Mutating a minibinder against a Nostoc methyltransferase

Target, a class I SAM-dependent methyltransferase from Nostoc (possibly one domain of it): MFLVFLGIIYSLEVPKSVVEIGCGTGKNTLLLSQIAMKVCAIDFSAQMIEKAKEKVRSANVVFLTEDITKQWTCGNESADLVTCNLVLEHIEDLSLIFSEASRVLVKGGYFFICELHPFKQYQGTKANFQRQQESIEIPAFVHHLSEFFNTAKLHGFLLEDFKEWWHEQDKNKPPRLVSILLRM

Starting minibinder, 68 residues: MKRIVKIYKNEDGEVILDLNGNELELDSDDSREVFLELTRIFSQLSYVNVEPSYDPETDIYKITLTRK

Predicted structure:
């Protein structure tokens, strides 16, 4: 999963300014800080941001504790890359996310999304119920692949690349990840 | 554009990913596995040419990327 993110991001033109949505503890943020001129890393969890700041001390990174389902602090056309990795499964309504990504990206900028493939969620519905008793459940929403494409189209994005990723010897099983590269 | 990724082990045995001089430590103990996986990922991208190589004298794996 990290290597998929790295492989796609490192293959793009060097971004000047990146907005990272759902930075968590900063694993991807560390990579972005090394390849971009600026990174704005956002997460709703202050605890995650505190851990991320300990890991990523680069002067070109700004961390914000914000709810990404609300208007983002970033200005219009201020970023040439927006990234979302394993975040959208926790967001019920994607419309604001795509609207804000569209707003903050320059023309010709990229919105990169990497999520768990929804087929695995369809398969795991019964297993998830059985495991709820053992741990704190984080809300997860199934987003059909067509939802991503339809929402992207409504907000002015064009599909640049779409990949499904399997665990190496699992080609006879459903893919584990989907990566979507959109262009303004 | 020309970009180089190097994969190797440091003197502590940690797998290092070197991105044009910027080093990242990975949670892996197998440089060859990382190299093969990254080569596979890059090779699926339609907008880059991928040139993987290995230097046995230094034990460094290298992936050279150029835009199509």
């Amino acid at each position: 999963m990290f290597l998929v993110f790295l492989g796609i991001i490192y293959s793009l033109e060097v971004p000047k300014s990146v907005v990272e949505i759902g930075c968590g503890t900063g694993k991807n943020t560390l990579l972005l800080s090394q390849i971009a001129m600026k990174v704005c890393a956002i997460d709703f969890s202050a605890q995650m941001i505190e851990k991320a700041k300990e890991k990523v001390r680069s002067a070109n990174v700004v961390f914000l504790t914000e709810d990404i389902t609300k208007q983002w602090t970033c200005g219009n056309e201020s970023a040439d890359l927006v990234t979302c990795n394993l975040v959208l499964e926790h967001i019920e309504d994607l419309s604001l996310i795509f609207s804000e990504a569209s707003r903050v990206l320059v023309k010709g900028g990229y919105f990169f999304i990497c999520e768990l493939h929804p087929f695995k969620q369809y398969q795991g519905t019964k297993a998830n119920f059985q495991r709820q008793q053992e741990s704190i459940e984080i809300p997860a929403f199934v987003h059909h692949l067509s939802e991503f494409f339809n929402t992207a189209k409504l907000h002015g994005f064009l599909l640049e690349d779409f990949k499904e990723w399997w665990h190496e010897q699992d080609k006879n099983k459903p893919p584990r990840l989907v990566s979507i590269l959109l262009r303004m | 554009m020309k970009r180089i990724v190097k994969i190797y082990k440091n003197e502590d045995g940690e797998v290092i990913l070197d991105l044009n001089g910027n080093e990242l430590e990975l949670d892996s103990d197998d440089s060859r596995e990382v190299f093969l996986e990254l080569t596979r990922i890059f090779s699926q991208l339609s907008y880059v040419n991928v040139e993987p190589s290995y230097d046995p004298e230094t034990d460094i794996y290298k992936i050279t990327l150029t835009r199509k």

The site centered on a largely hydrophobic helix near the target's N terminus, including Phe2, Leu3, Val4, Leu6, Gly7, Ile8, Tyr10 and Ser11. It was flanked by the following loop, by a helix bearing Leu30, Leu31 and Gln34, and by strands that included Trp165. The binder met it with three strands, its first helix and adjoining loops. All structures and binding changes here came from computation, with nothing measured in the lab.

The first variant, L17I + N22Y + I41F, was predicted to bind much more weakly than the starting design. It could not be placed reliably on the target. Binder Ile41 had fitted among target Leu3, Val4 and Trp165, where a phenyl ring may be too bulky. Binder Leu17 had touched target Leu6, and binder Asn22 had hydrogen-bonded to the backbone of target Gln34, so any of the three mutations could have contributed.

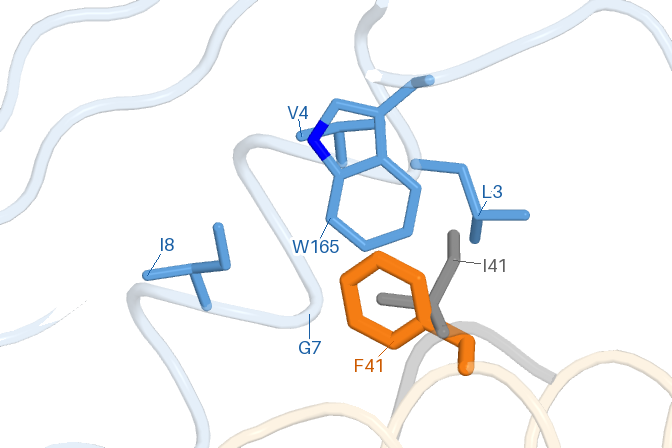
I41F beside target Leu3, Val4 and Trp165, with the old side chain gray, the new one orange and target residues blue. Here and below, any dashes link polar atoms that lie close in one sampled model; a bond that most other predictions lack is treated as absent in the text.

With R3G + L38H, predicted affinity fell sharply, and the binding mode became uncertain. Binder Arg3 had hydrogen-bonded to the backbone of target Tyr10 and Leu12, which glycine has no side chain to reach. Histidine also put a polar ring where binder Leu38 had lain against the nonpolar target Leu3 and Leu6.

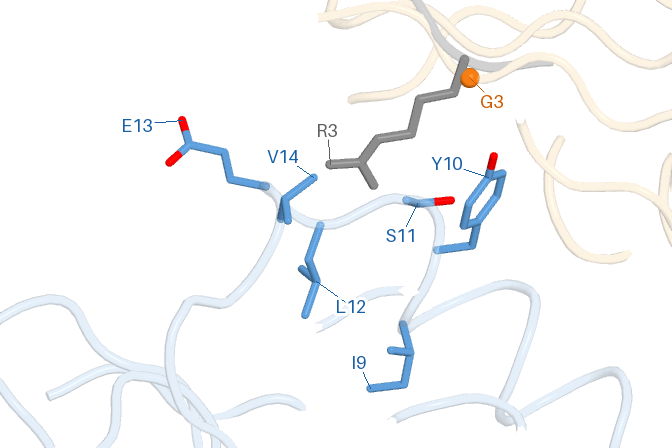
R3G, laid onto the earlier design's pose, near target Tyr10, Leu12 and Val14.

I4L + L24I + Q44H ranked lower than the parent sequence. Binder Leu4 kept the backbone hydrogen bond to target Tyr10, and binder His44 stayed against target Trp165. Binder Ile24 retained target Leu31 and Gln34 but lost Leu30, suggesting that a chain branched nearer the backbone fitted less well. The salt bridge from binder Arg40 to target Glu168 also disappeared.

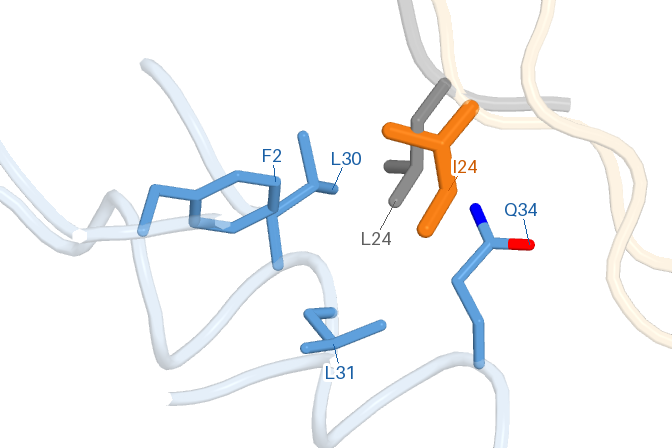
L24I among target Phe2, Leu30, Leu31 and Gln34.

L19I + Q44N + L45M was computed to be strongly unfavorable. No dependable complex emerged. Binder Leu19, Gln44 and Leu45 had rested on target Tyr10, Trp165 and Ile8, respectively. The replacements kept similar chemistry but altered branching or length, so shape may matter at one or more of these positions.

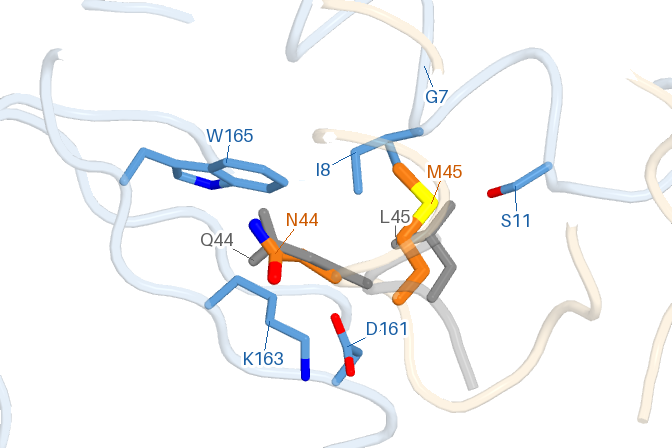
L45M and Q44N near target Ile8, Lys163 and Trp165.

F42Y + Y47W was predicted to bind more tightly and became the parent sequence. Binder Tyr47 had touched only target Ser11. Tryptophan hydrogen-bonded to that serine and extended to target Leu12, Asp161 and Leu181, plausibly because indole combines a broad face with an NH donor. Binder Tyr42 kept the contact with target Gly7, whose lack of a side chain leaves room for a ring, and added Ser11. The gain came despite the loss of some contacts, including binder Arg40's salt bridge and binder Ile4's backbone hydrogen bond.

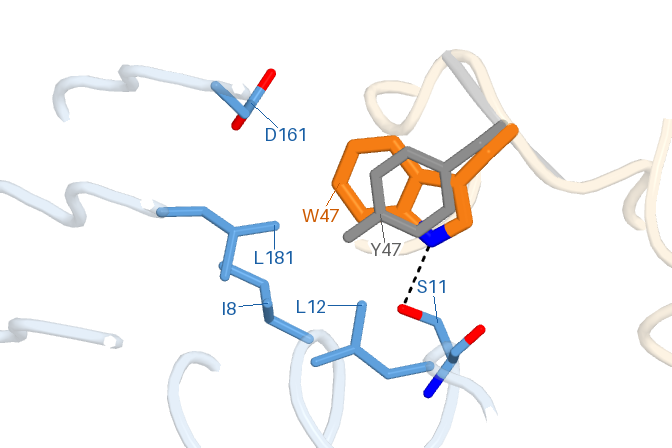
Y47W with target Ile8, Ser11, Leu12, Asp161 and Leu181.

I41P + L45S was expected to hurt badly. The model found no convincing placement. Proline at binder position 41 probably disturbed the helix facing target Leu3, Val4 and Trp165, while serine at 45 offered little nonpolar surface to target Ile8.

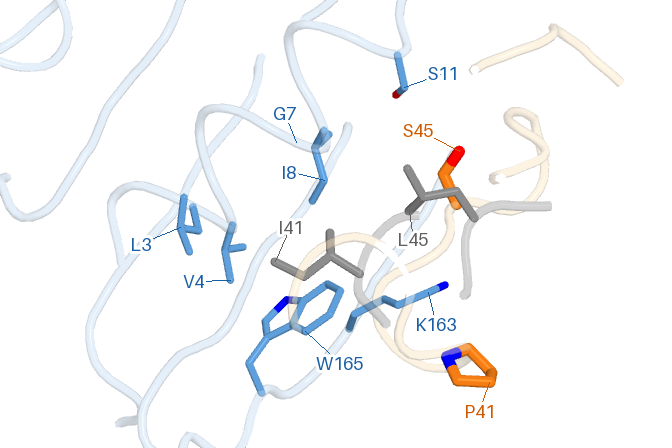
I41P and L45S, laid onto the earlier design's pose, near target Leu3, Val4, Ile8 and Trp165.

For R3M + E23H + L38V, predicted affinity also dropped steeply, leaving the pose unresolved. Methionine is long but cannot donate binder Arg3's hydrogen bonds to the target backbone, and valine shortened the side chain at binder position 38, beside target Leu3. Binder Glu23 had bonded to target Gln34 through its backbone, which histidine could in principle preserve.

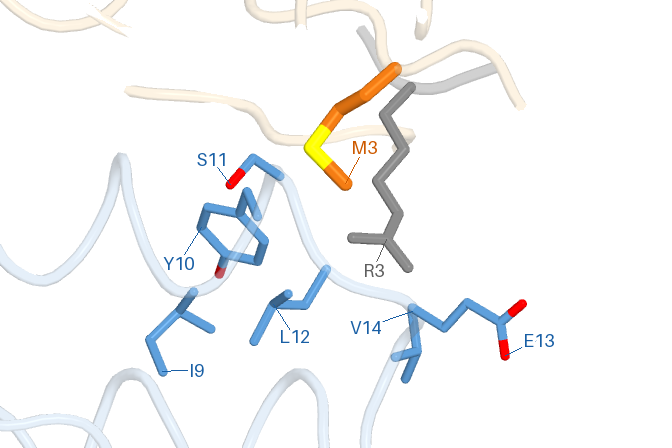
R3M beside target Tyr10, Ser11 and Leu12.

L19S + I41V ranked far below the parent sequence. Binder Ser19 only grazed target Tyr10, and binder Val41 held target Val4 and Trp165 but no longer reached Leu3. Binder Asn22 and Leu26 also lost contact with target Gln34 and Phe2, respectively. Both mutations removed nonpolar bulk, which likely left the target helix poorly covered.

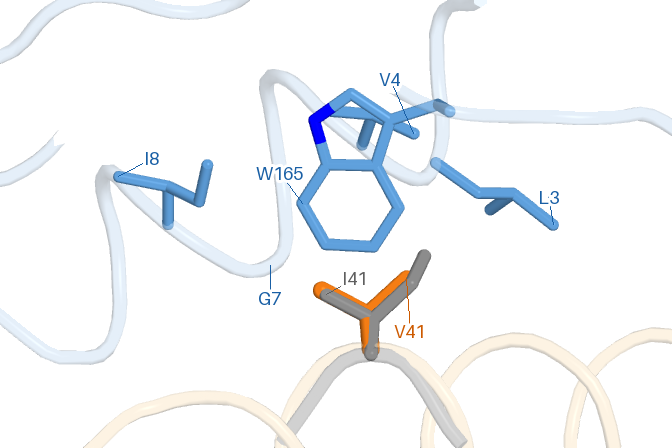
I41V with target Leu3, Val4 and Trp165.

V34D + Y42F + W47F was predicted to bind far more weakly. Binder Phe47 reached the same target residues as tryptophan but made no hydrogen bond to Ser11, and binder Phe42 lost that serine too. Binder Asp34 hardly met target Leu3, which valine had contacted, and a charge beside this nonpolar residue may have added to the cost.

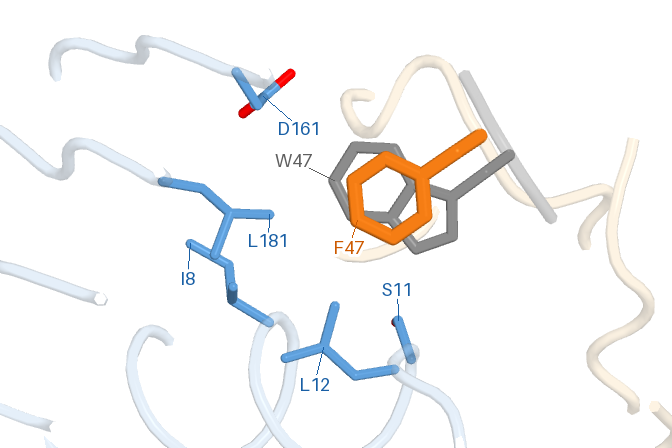
W47F with target Ser11, Leu12, Asp161 and Leu181.

D30N + Y42F + W47Y was computed to be unfavorable. Binder position 30 had no lasting target contact before or after. The other two mutations restored the starting residues: binder Phe42 gave up target Ser11, and binder Tyr47 lost the Ser11 hydrogen bond along with target Leu12 and Leu181. This supported the value of the Tyr42 and Trp47 pair without separating their contributions.

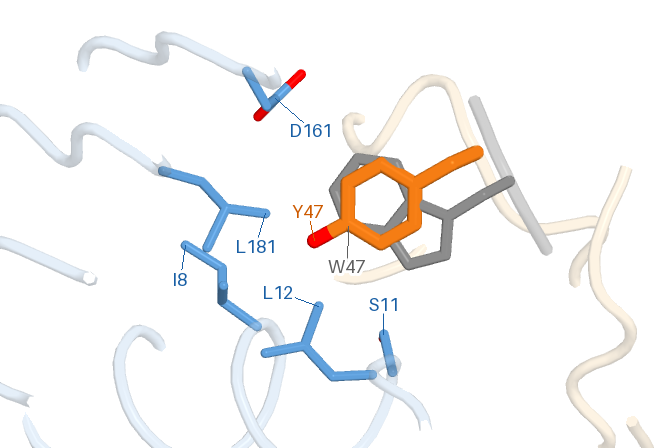
W47Y near target Ser11, Leu12, Asp161 and Leu181.

M1Q + I4M + L19V ranked lower. Binder positions 1 and 4 lost their faint contacts with target Ser11 and Tyr10, while binder Val19 still met Tyr10. Binder Trp47 lay less closely against target Ser11, although binder Tyr42 gained a hydrogen bond to the backbone of target Gly7. These small shifts did not clearly explain the decline.

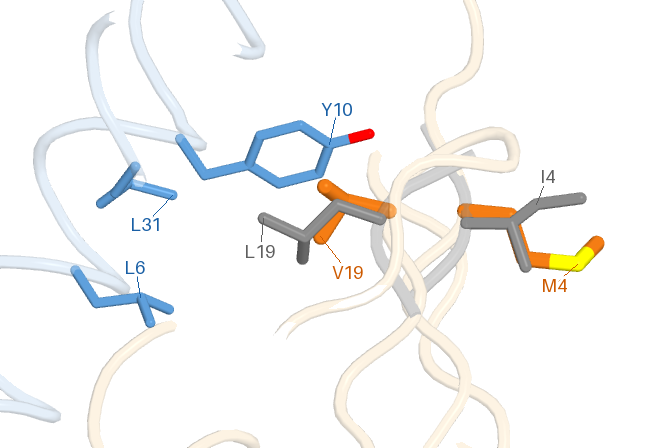
L19V and I4M near target Leu6, Tyr10 and Leu31.

N22R + L26V + R40F left predicted affinity about unchanged, and the parent sequence was kept. Binder Arg22 touched target Gln34 as asparagine had. Binder Phe40 settled against target Trp165, which arginine had only brushed, while the shorter binder Val26 lost target Phe2. A gain and a loss may have cancelled.

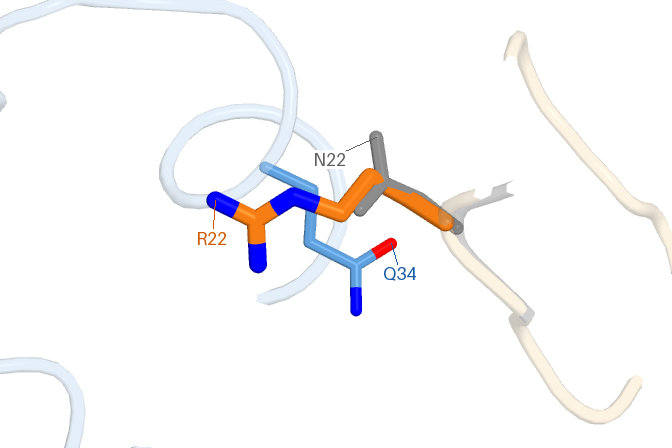
N22R beside target Gln34.

E37L + Q44L + L65F was expected to hurt substantially. The variant had no well-defined bound position. Binder Glu37 had lain against target Leu3, and binder Gln44 against target Lys163 and Trp165, with a backbone hydrogen bond to Lys163. Binder Leu65 had scarcely reached target Tyr10. Added hydrophobicity was evidently not enough, though the responsible mutation could not be identified.

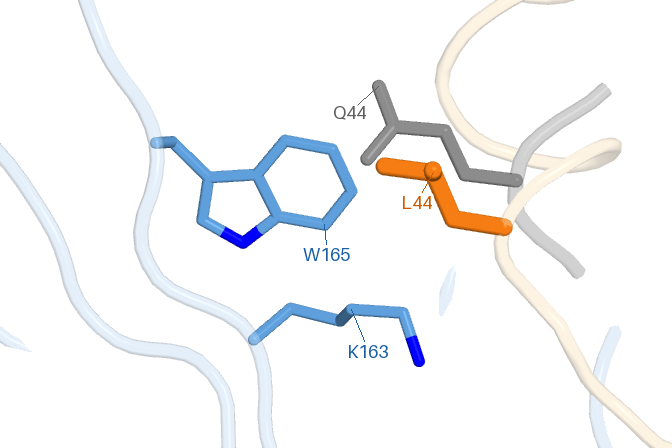
Q44L near target Lys163 and Trp165.

With N22L + L24K + R67T, predicted affinity fell a long way. Binder Lys24 left target Leu30, Leu31 and Gln34 and touched Phe2 instead, probably because a charged chain suits that leucine patch poorly. Binder Leu22 picked up target Leu31, but the backbone hydrogen bond from binder Glu23 to target Gln34 broke. Binder Thr67 lost arginine's light contacts with target Ser11, Leu12 and Glu13.

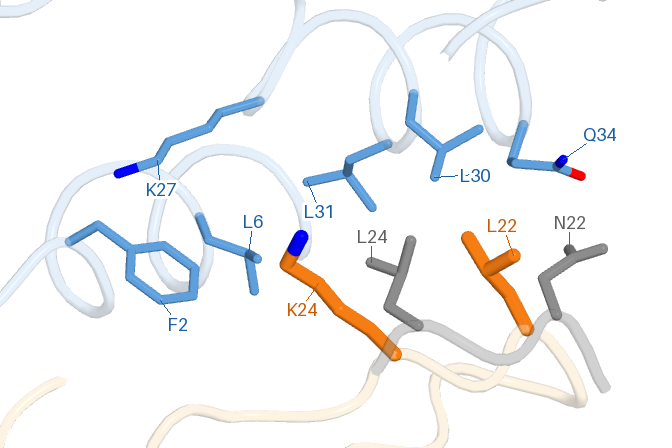
L24K and N22L near target Phe2, Leu30, Leu31 and Gln34.

I4A + L17V was computed to be favorable and was carried forward. Binder Ala4 skimmed target Tyr10 as isoleucine had, and binder Val17 made less contact with target Leu6 than leucine. The contacts did not explain the gain, though smaller side chains might have let the binder's sheet settle better.

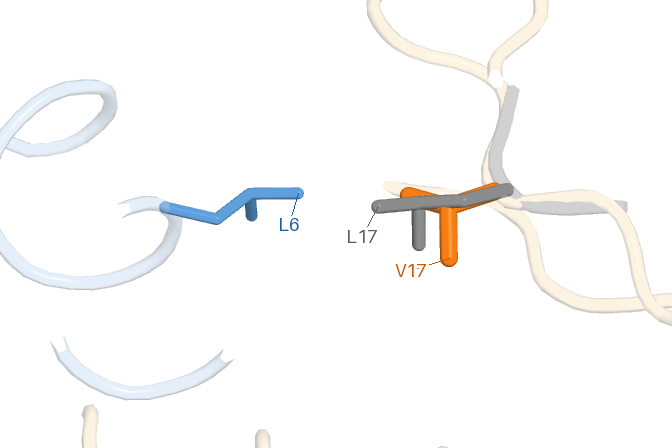
L17V beside target Leu6.

A4K + V5T + L24W was predicted to bind much more weakly than this parent sequence. Binder Trp24 kept leucine's partners and added target Phe2, and binder Lys4 made a backbone hydrogen bond to target Tyr10. However, the more polar binder Thr5 nearly lost Tyr10, and binder Asn22 and Glu23 both lost hydrogen bonds to target Gln34. The large indole may have pushed that strand out of place.

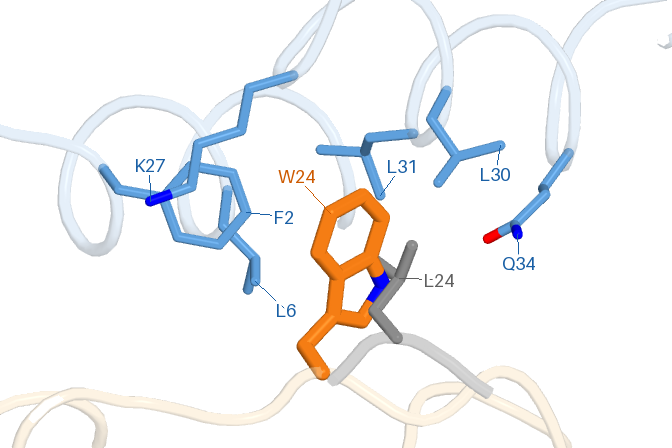
L24W among target Phe2, Leu30, Leu31 and Gln34.

D30S + V34A + R40Y ranked higher and became the parent sequence. Binder Tyr40 lay against target Trp165, as phenylalanine had earlier, and binder Ser30 stayed clear of the target. Binder Ala34 had little contact with target Leu3, but binder Leu26 now reached it, and binder Leu19 and Leu38 both met target Leu6. Aromatic contact and closer seating around a smaller residue were both plausible causes.

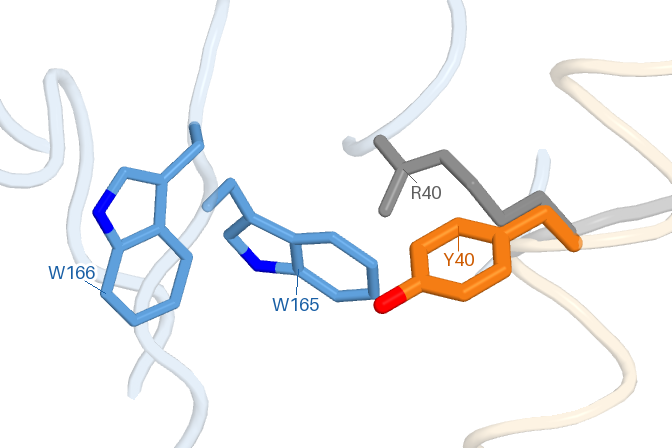
R40Y beside target Trp165 and Trp166.

The best design overall carried I4A + L17V + D30S + V34A + R40Y + F42Y + Y47W. It ranked far above the start, with a confidently predicted interface.

Final sequence: MKRAVKIYKNEDGEVIVDLNGNELELDSDSSREAFLELTYIYSQLSWVNVEPSYDPETDIYKITLTRK

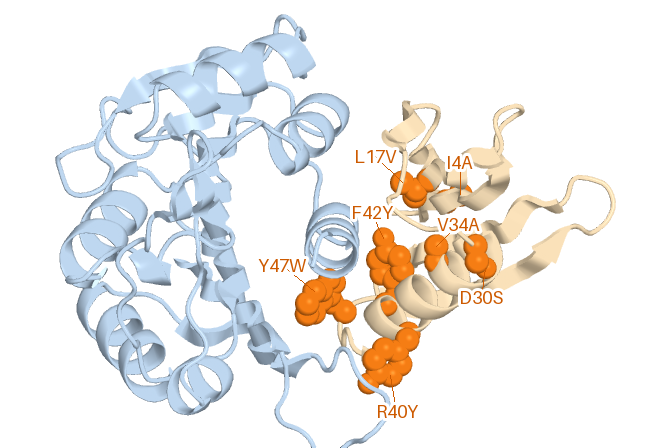
The final complex, with the target pale blue, the binder pale orange and side chains that differ from the start shown as orange spheres.

The predictions favored close nonpolar coverage of the target's N-terminal helix. Binder Ile41 covered target Leu3, Val4 and Trp165, binder Leu45 covered Ile8, binder Val5 and Leu19 met Tyr10, and binder Leu38 met Leu6. Binder Leu24 suited the adjacent patch of target Leu30, Leu31 and Gln34. Around this core, the predictions favored aromatic binder residues: Trp47 bonding to target Ser11 and reaching Leu12 and Leu181, Tyr42 over target Gly7, and Tyr40 against target Trp165. Binder Arg3 and Gln44 supplied hydrogen bonds to the target's Tyr10 and Leu12 and to its Lys163, respectively, while small side chains were accommodated at binder positions 4, 17 and 34.

The predictions argued against removing binder Arg3, putting charge at binder positions 24 or 34, placing proline in the contact helix, shrinking Trp47, or reshaping the aliphatic core even conservatively. Because every variant combined mutations, these preferences remain inferences about individual positions.